# Side-chain replacements in a nanobody against a MarR family regulator

Target, a MarR family transcriptional regulator from Thioalkalivibrio: MPEATTQPEPLKTLPEETRLQALRLLAENPELTQRELADELGISLGATNYVLRALIDQGWVKAENFRKSHRKRAYLYLLTPAGLAEKLRVTRAFLALKQAKYRAIEQEIETLRRELREETGA

Starting binder, a 116-residue nanobody (VHH): QVQLQESGGGLVQAGGSLRLSCAASGNTISGDVAGWYRQAPGKEREFVAGIRLDIENYADSVKGRFTISRDNAKNTVYLQMNSLKPEDTAVYYCAAHDEDTDTDYWGQGTQVTVSS

The site centers on the target helix spanning P81 to R92, with L78 to T80, A27, E28 and E64 alongside. Numbering is sequential along each chain and follows no antibody scheme. All structures and binding outcomes are computed estimates, and none has been measured.

In the starting design, binder Y37, A95, H97, D104 and W106 gather around target P81. Binder V33 and F47 cover target L84, while R52, I55 and N57 of CDR2 meet the helix farther along.

## 1. R52->N and D54->S

Introduced into this binder, R52->N and D54->S are a predicted setback for binding. Binder R52 rests against target L88 and R89, whereas D54 has no steady partner. The shorter asparagine may cover less of the helix, but the candidate cannot be placed reliably, so its contacts are unknown.

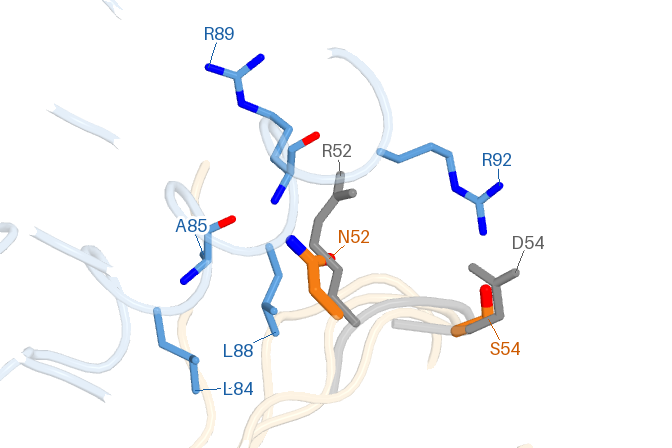
R52->N and D54->S overlaid on the earlier pose near target L88, R89 and R92, with old side chains gray, new ones orange and target residues blue. These views use one predicted model apiece and draw its polar contacts as dashes; the text goes by what most predictions agree on, which may be fewer bonds.

## 2. D54->P and A95->G

The modelled effect of D54->P with A95->G is to weaken binding. Binder A95, at the base of CDR3, touches the ring of target P81. Glycine removes its methyl group, and proline restricts the CDR2 backbone. Either could explain why no dependable complex emerges.

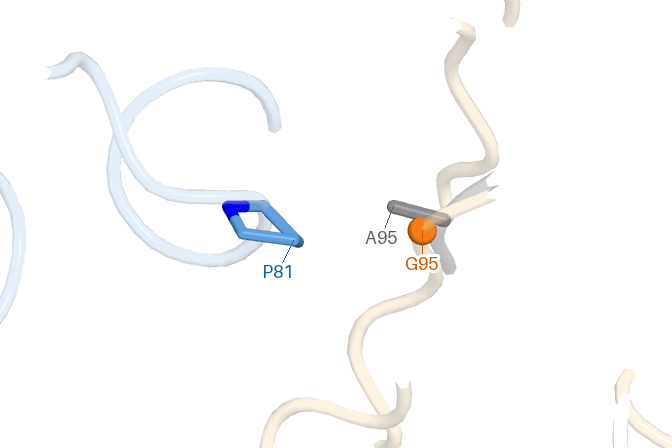
A95->G beside target P81.

## 3. R52->Y and D104->M

Combining R52->Y and D104->M is predicted to disfavor complex formation strongly. In CDR3, D104 lies against target P81 and hydrogen-bonds to the backbone of target A82. Methionine is a poor acceptor for that bond, and tyrosine puts a rigid ring where arginine is flexible. The new pose is too uncertain to show which matters.

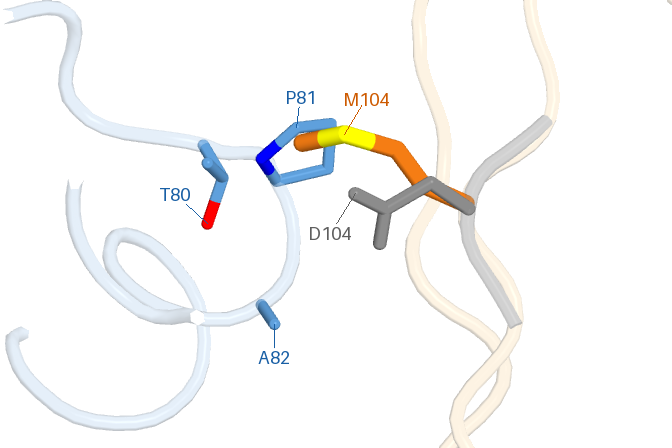
D104->M overlaid on the earlier pose near target T80, P81 and A82.

## 4. D54->Y and N57->T

After D54->Y and N57->T, computed binding is far worse than that of the best design so far, still the starting nanobody. Threonine introduces branching where binder N57 meets target K87, and tyrosine adds bulk at a position without stable contacts. With no trustworthy placement, the size of the loss is unexplained.

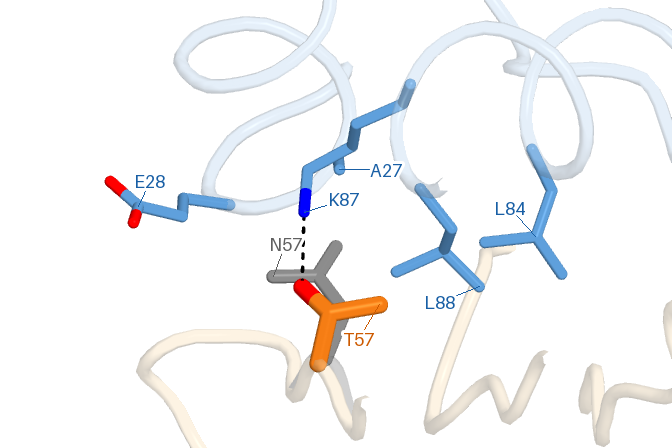
N57->T near target L84, K87 and L88.

## 5. G50->F and H97->Y

Together, G50->F and H97->Y are a large setback for predicted binding. Binder G50 only grazes target L84 and L88, while H97 fits against target P81, A82 and A85. Both replacements add volume facing the helix, so crowding is plausible, although the new arrangement is unresolved.

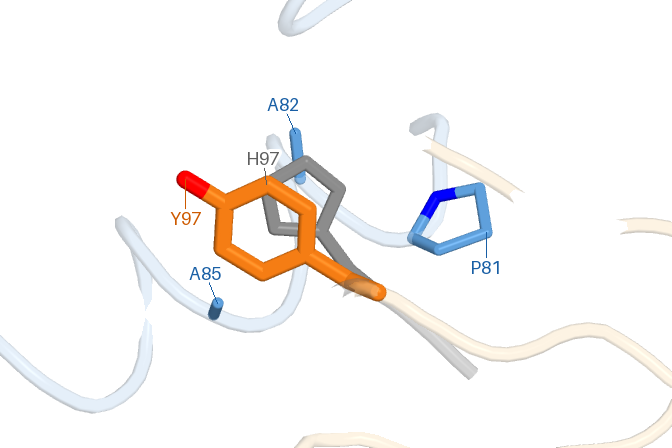
H97->Y beside target P81, A82 and A85.

## 6. A34->L and R52->N

What A34->L and R52->N do to modelled binding is weaken it greatly, leaving no credible pose. Binder A34, in CDR1, just brushes target L84. Candidate 1 also gives up the arginine lying on target L88 and R89 but loses less, hinting that leucine is too large at 34. Neither candidate isolates that effect.

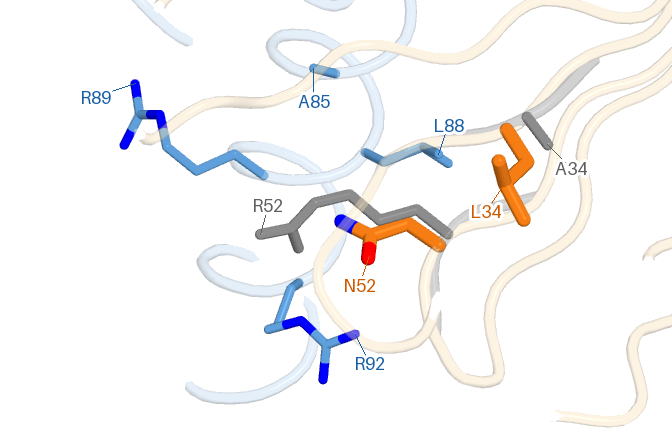
R52->N and A34->L with target A85, L88, R89 and R92.

## 7. R52->N and H97->Y

Pairing R52->N with H97->Y is expected to disfavor complex formation. It shortens the side chain over target L88 and enlarges the one over target P81, A82 and A85, and the resulting contacts cannot be determined. Both replacements fare worse with their earlier partners, suggesting that A34->L and G50->F carry costs of their own.

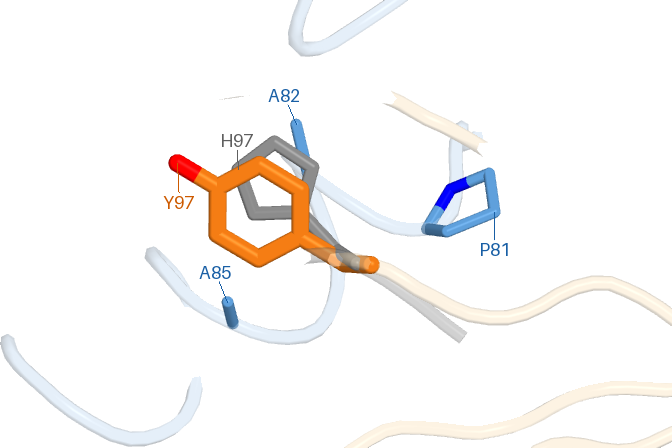
H97->Y near target P81, A82 and A85.

## 8. V33->A and A95->E

With V33->A and A95->E, predicted binding falls far below that of the best design so far. Alanine trims the CDR1 valine that covers target L84 and A85, and glutamate brings length and charge beside target P81. No reliable structure results, but both changes seem ill suited to this nonpolar patch.

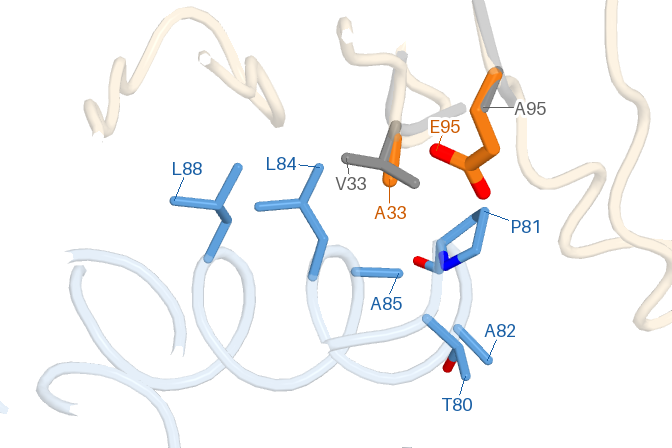
V33->A and A95->E overlaid on the earlier pose near target P81, L84 and A85.

## 9. A95->S and D104->S

In this binder, A95->S and D104->S are a major setback for computed binding, and the pose becomes uncertain. Both original residues touch target P81. A hydroxyl at 95 may be costly to bury against that ring, and serine at 104 may not reach the backbone of target A82. The pair does not separate these possibilities.

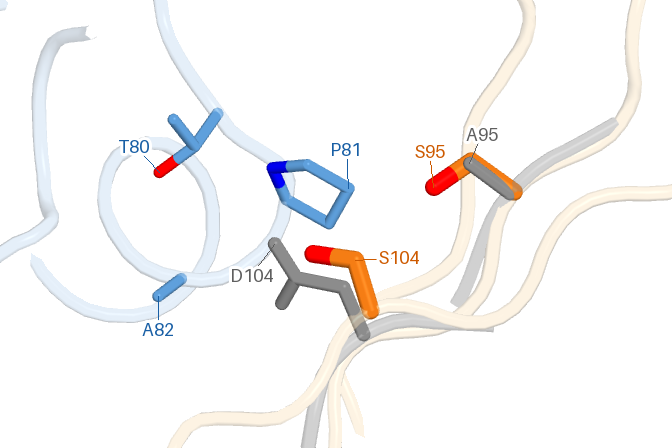
A95->S and D104->S overlaid on the earlier pose near target T80, P81 and A82.

## 10. R52->K and D104->A

The predicted effect of R52->K with D104->A is to weaken binding sharply. Lysine keeps a positive charge near target R89, while alanine cannot reproduce the aspartate's hydrogen bond to target A82. Conserving the charge at 52 is not enough to preserve a well-defined complex here.

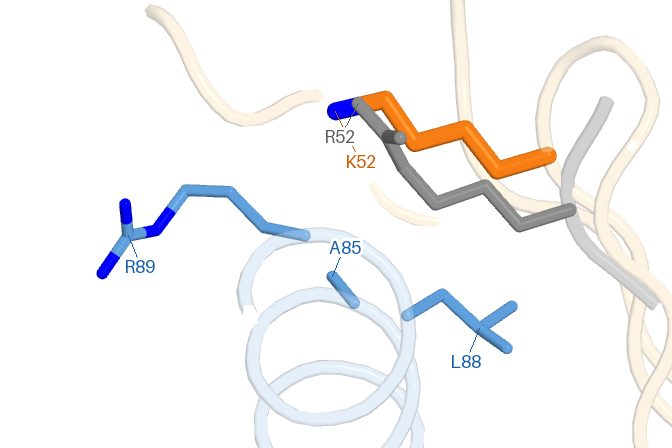
R52->K beside target A85, L88 and R89.

## 11. R52->E and D54->W

R52->E with D54->W is modelled as strongly disfavoring complex formation. Glutamate could in principle complement target R89, which binder R52 contacts, but no convincing pose shows such a pairing. The bulky tryptophan might mask a benefit, so the cause remains open.

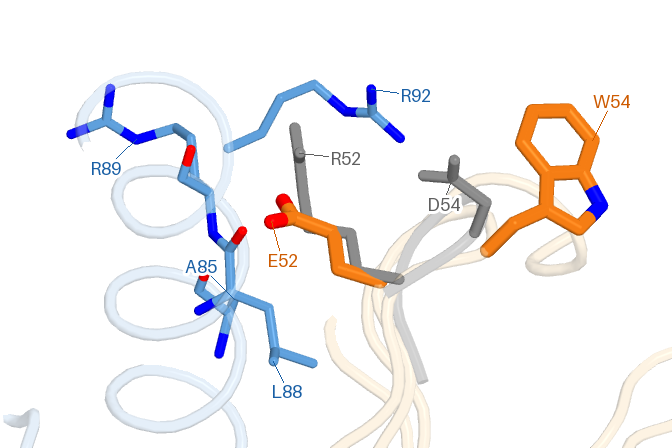
R52->E and D54->W overlaid on the earlier pose near target L88, R89 and R92.

## 12. R52->F and H97->F

Following R52->F and H97->F, expected binding is worse than that of the best design so far, and the starting sequence stays. Phenylalanines could offer nonpolar surface to target L88 and P81, as the original residues do, yet the binder finds no clear position. Shape or polarity may matter more here than added hydrophobicity.

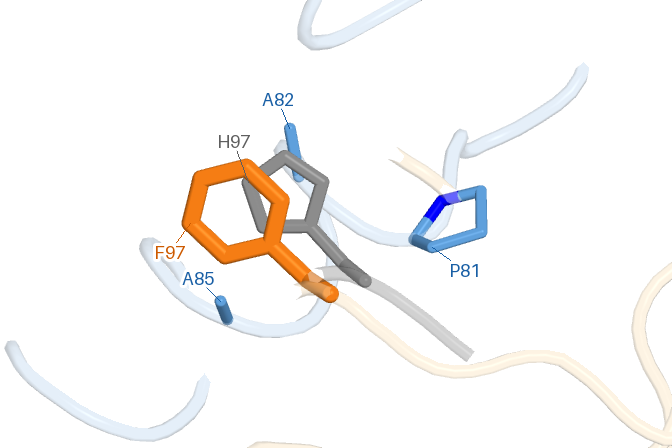
H97->F beside target P81, A82 and A85.

## 13. R52->Q and N57->V

Introduced together, R52->Q and N57->V are an improvement for predicted binding, and both are carried forward. Binder Q52 trades the arginine's packing against target L88 and R89 for hydrogen bonds to target R92, one involving backbone. Binder V57 contacts target L84, where the asparagine touches K87, and binder I55 loses target T91.

A neutral amide with more reach than asparagine plausibly suits this arginine-rich stretch, and valine suits a leucine neighbor. Neither replacement can take the credit alone.

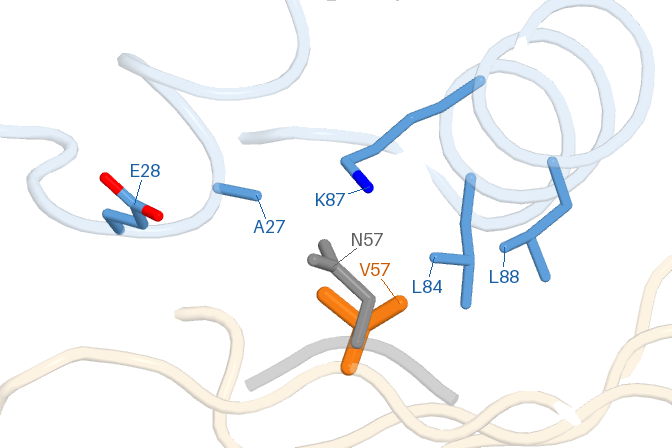
N57->V near target L84, K87 and L88.

## 14. A34->P and I55->L

What A34->P and I55->L do to computed binding is weaken it greatly, so candidate 13 is retained. The binder adopts a different pose: residue 55 leaves target L88 and R92 for target R53, I56 and Y77, and residue 34 skims target Y75 instead of L84. These contacts describe the move without explaining it.

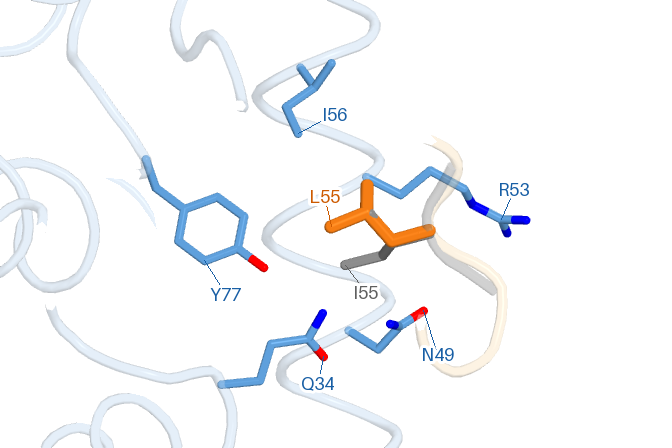
I55->L near target R53, I56 and Y77, with the old binder overlaid on the new pose.

## 15. I55->L and D104->S

I55->L with D104->S is predicted to favor complex formation, and both are kept. Binder L55 holds target L88 and R92 and regains T91, perhaps because leucine branches farther from the backbone. Binder S104 stays against target P81 without bonding to A82, so that hydrogen bond appears dispensable here. Elsewhere, binder L53, V57 and E99 gain contacts with target R92, K87 and A85, respectively.

This casts suspicion on A95->S in candidate 9, although the backgrounds differ.

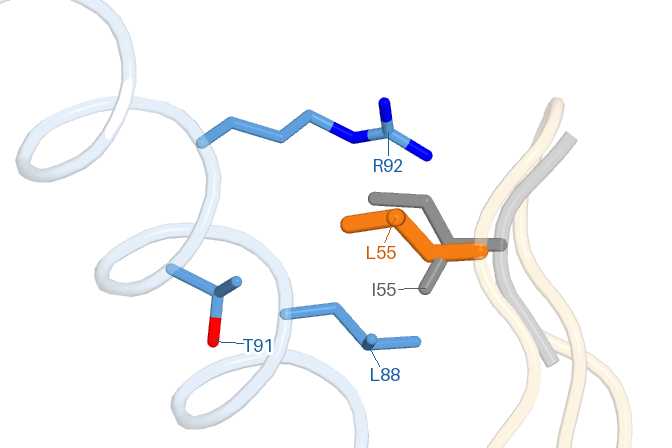
I55->L beside target L88, T91 and R92.

## 16. H97->W and S104->L

After H97->W and S104->L, modelled binding is far worse than that of the best design so far, candidate 15. Binder H97 and S104 both adjoin target P81, and enlarging them may overfill the space at the start of the helix. The new contacts cannot be assigned, and neither replacement is kept.

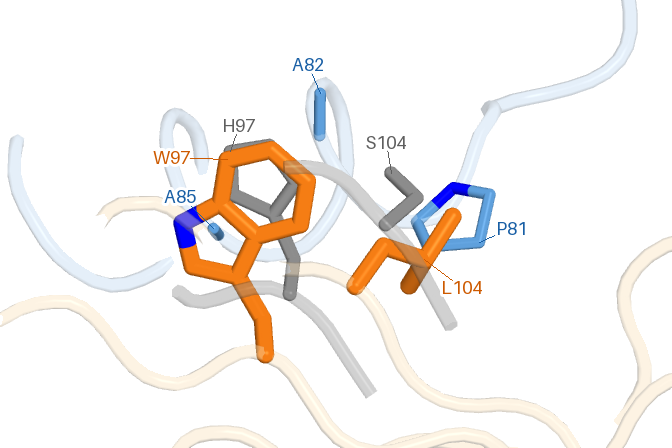
H97->W and S104->L near target P81, A82 and A85.

## 17. A34->P and L53->G

Added to candidate 15, A34->P and L53->G are a predicted improvement for binding, and both are retained. Binder P34 grazes target L84 just as alanine does, and G53 gives up most of the leucine's contact with target R92. Binder Q52 now reaches target L88, while binder Y37 settles against target T80 but loses its hydrogen bonds to the backbone of L79 and T80.

The replaced residues' own contacts do not explain the gain, though a change in loop shape might. P34 and L55, unfavorable in candidate 14, now coexist, so their effect appears to depend on context.

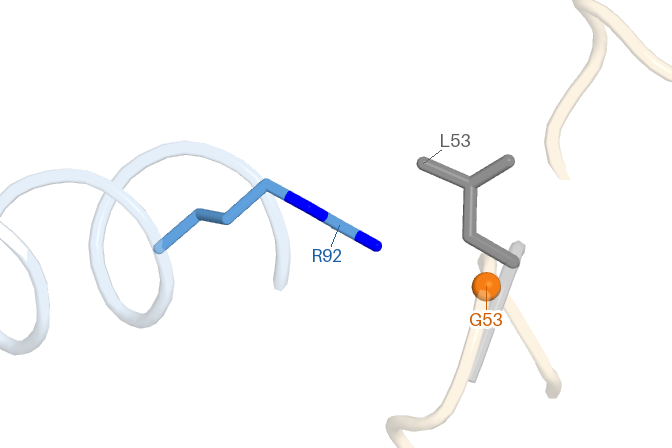
L53->G beside target R92.

## 18. G50->Y and L55->T

The expected effect of G50->Y with L55->T is to weaken binding severely relative to candidate 17, and no dependable pose remains. Tyrosine may not fit where binder G50 skims target L84. The smaller, polar threonine probably covers target L88, T91 and R92 less well than leucine.

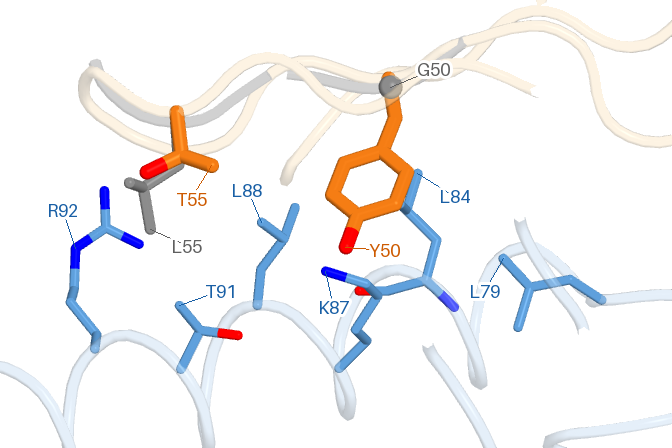
G50->Y and L55->T overlaid on the earlier pose near target L84, L88, T91 and R92.

## The final design and what the target favors

Candidate 17 is the best overall, with predicted binding far better than the start and a confidently modelled interface. It carries A34->P, R52->Q, L53->G, I55->L, N57->V and D104->S.

Final sequence: QVQLQESGGGLVQAGGSLRLSCAASGNTISGDVPGWYRQAPGKEREFVAGIQGDLEVYADSVKGRFTISRDNAKNTVYLQMNSLKPEDTAVYYCAAHDEDTDTSYWGQGTQVTVSS

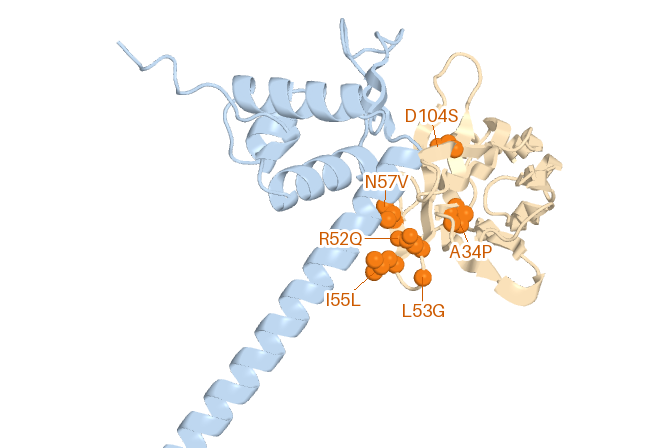
The final complex, with the target pale blue, the binder pale orange and side chains that differ from the start shown as orange spheres.

The predictions favor a close fit around target P81, supplied by the binder's aromatic Y37, H97 and W106 and small A95 and S104. Nonpolar binder V33, F47 and V57 cover target L84. At the edge, target E28 forms a backbone hydrogen bond with binder D60 and a salt bridge with binder K63, although no candidate varies the framework.

Farther along the helix, the favored binder combines a neutral, hydrogen-bonding glutamine at 52 for target R92 with aliphatic residues at 55 and 57 around target L88. Proline at 34 is favored when accompanied by glycine at 53.

Binder changes to avoid are aromatic bulk at 50, larger rings at 97, and glycine, serine or glutamate at 95. No candidate that replaces D54 improves either. Because every replacement comes in a pair, these predicted preferences apply most firmly to the combinations tried.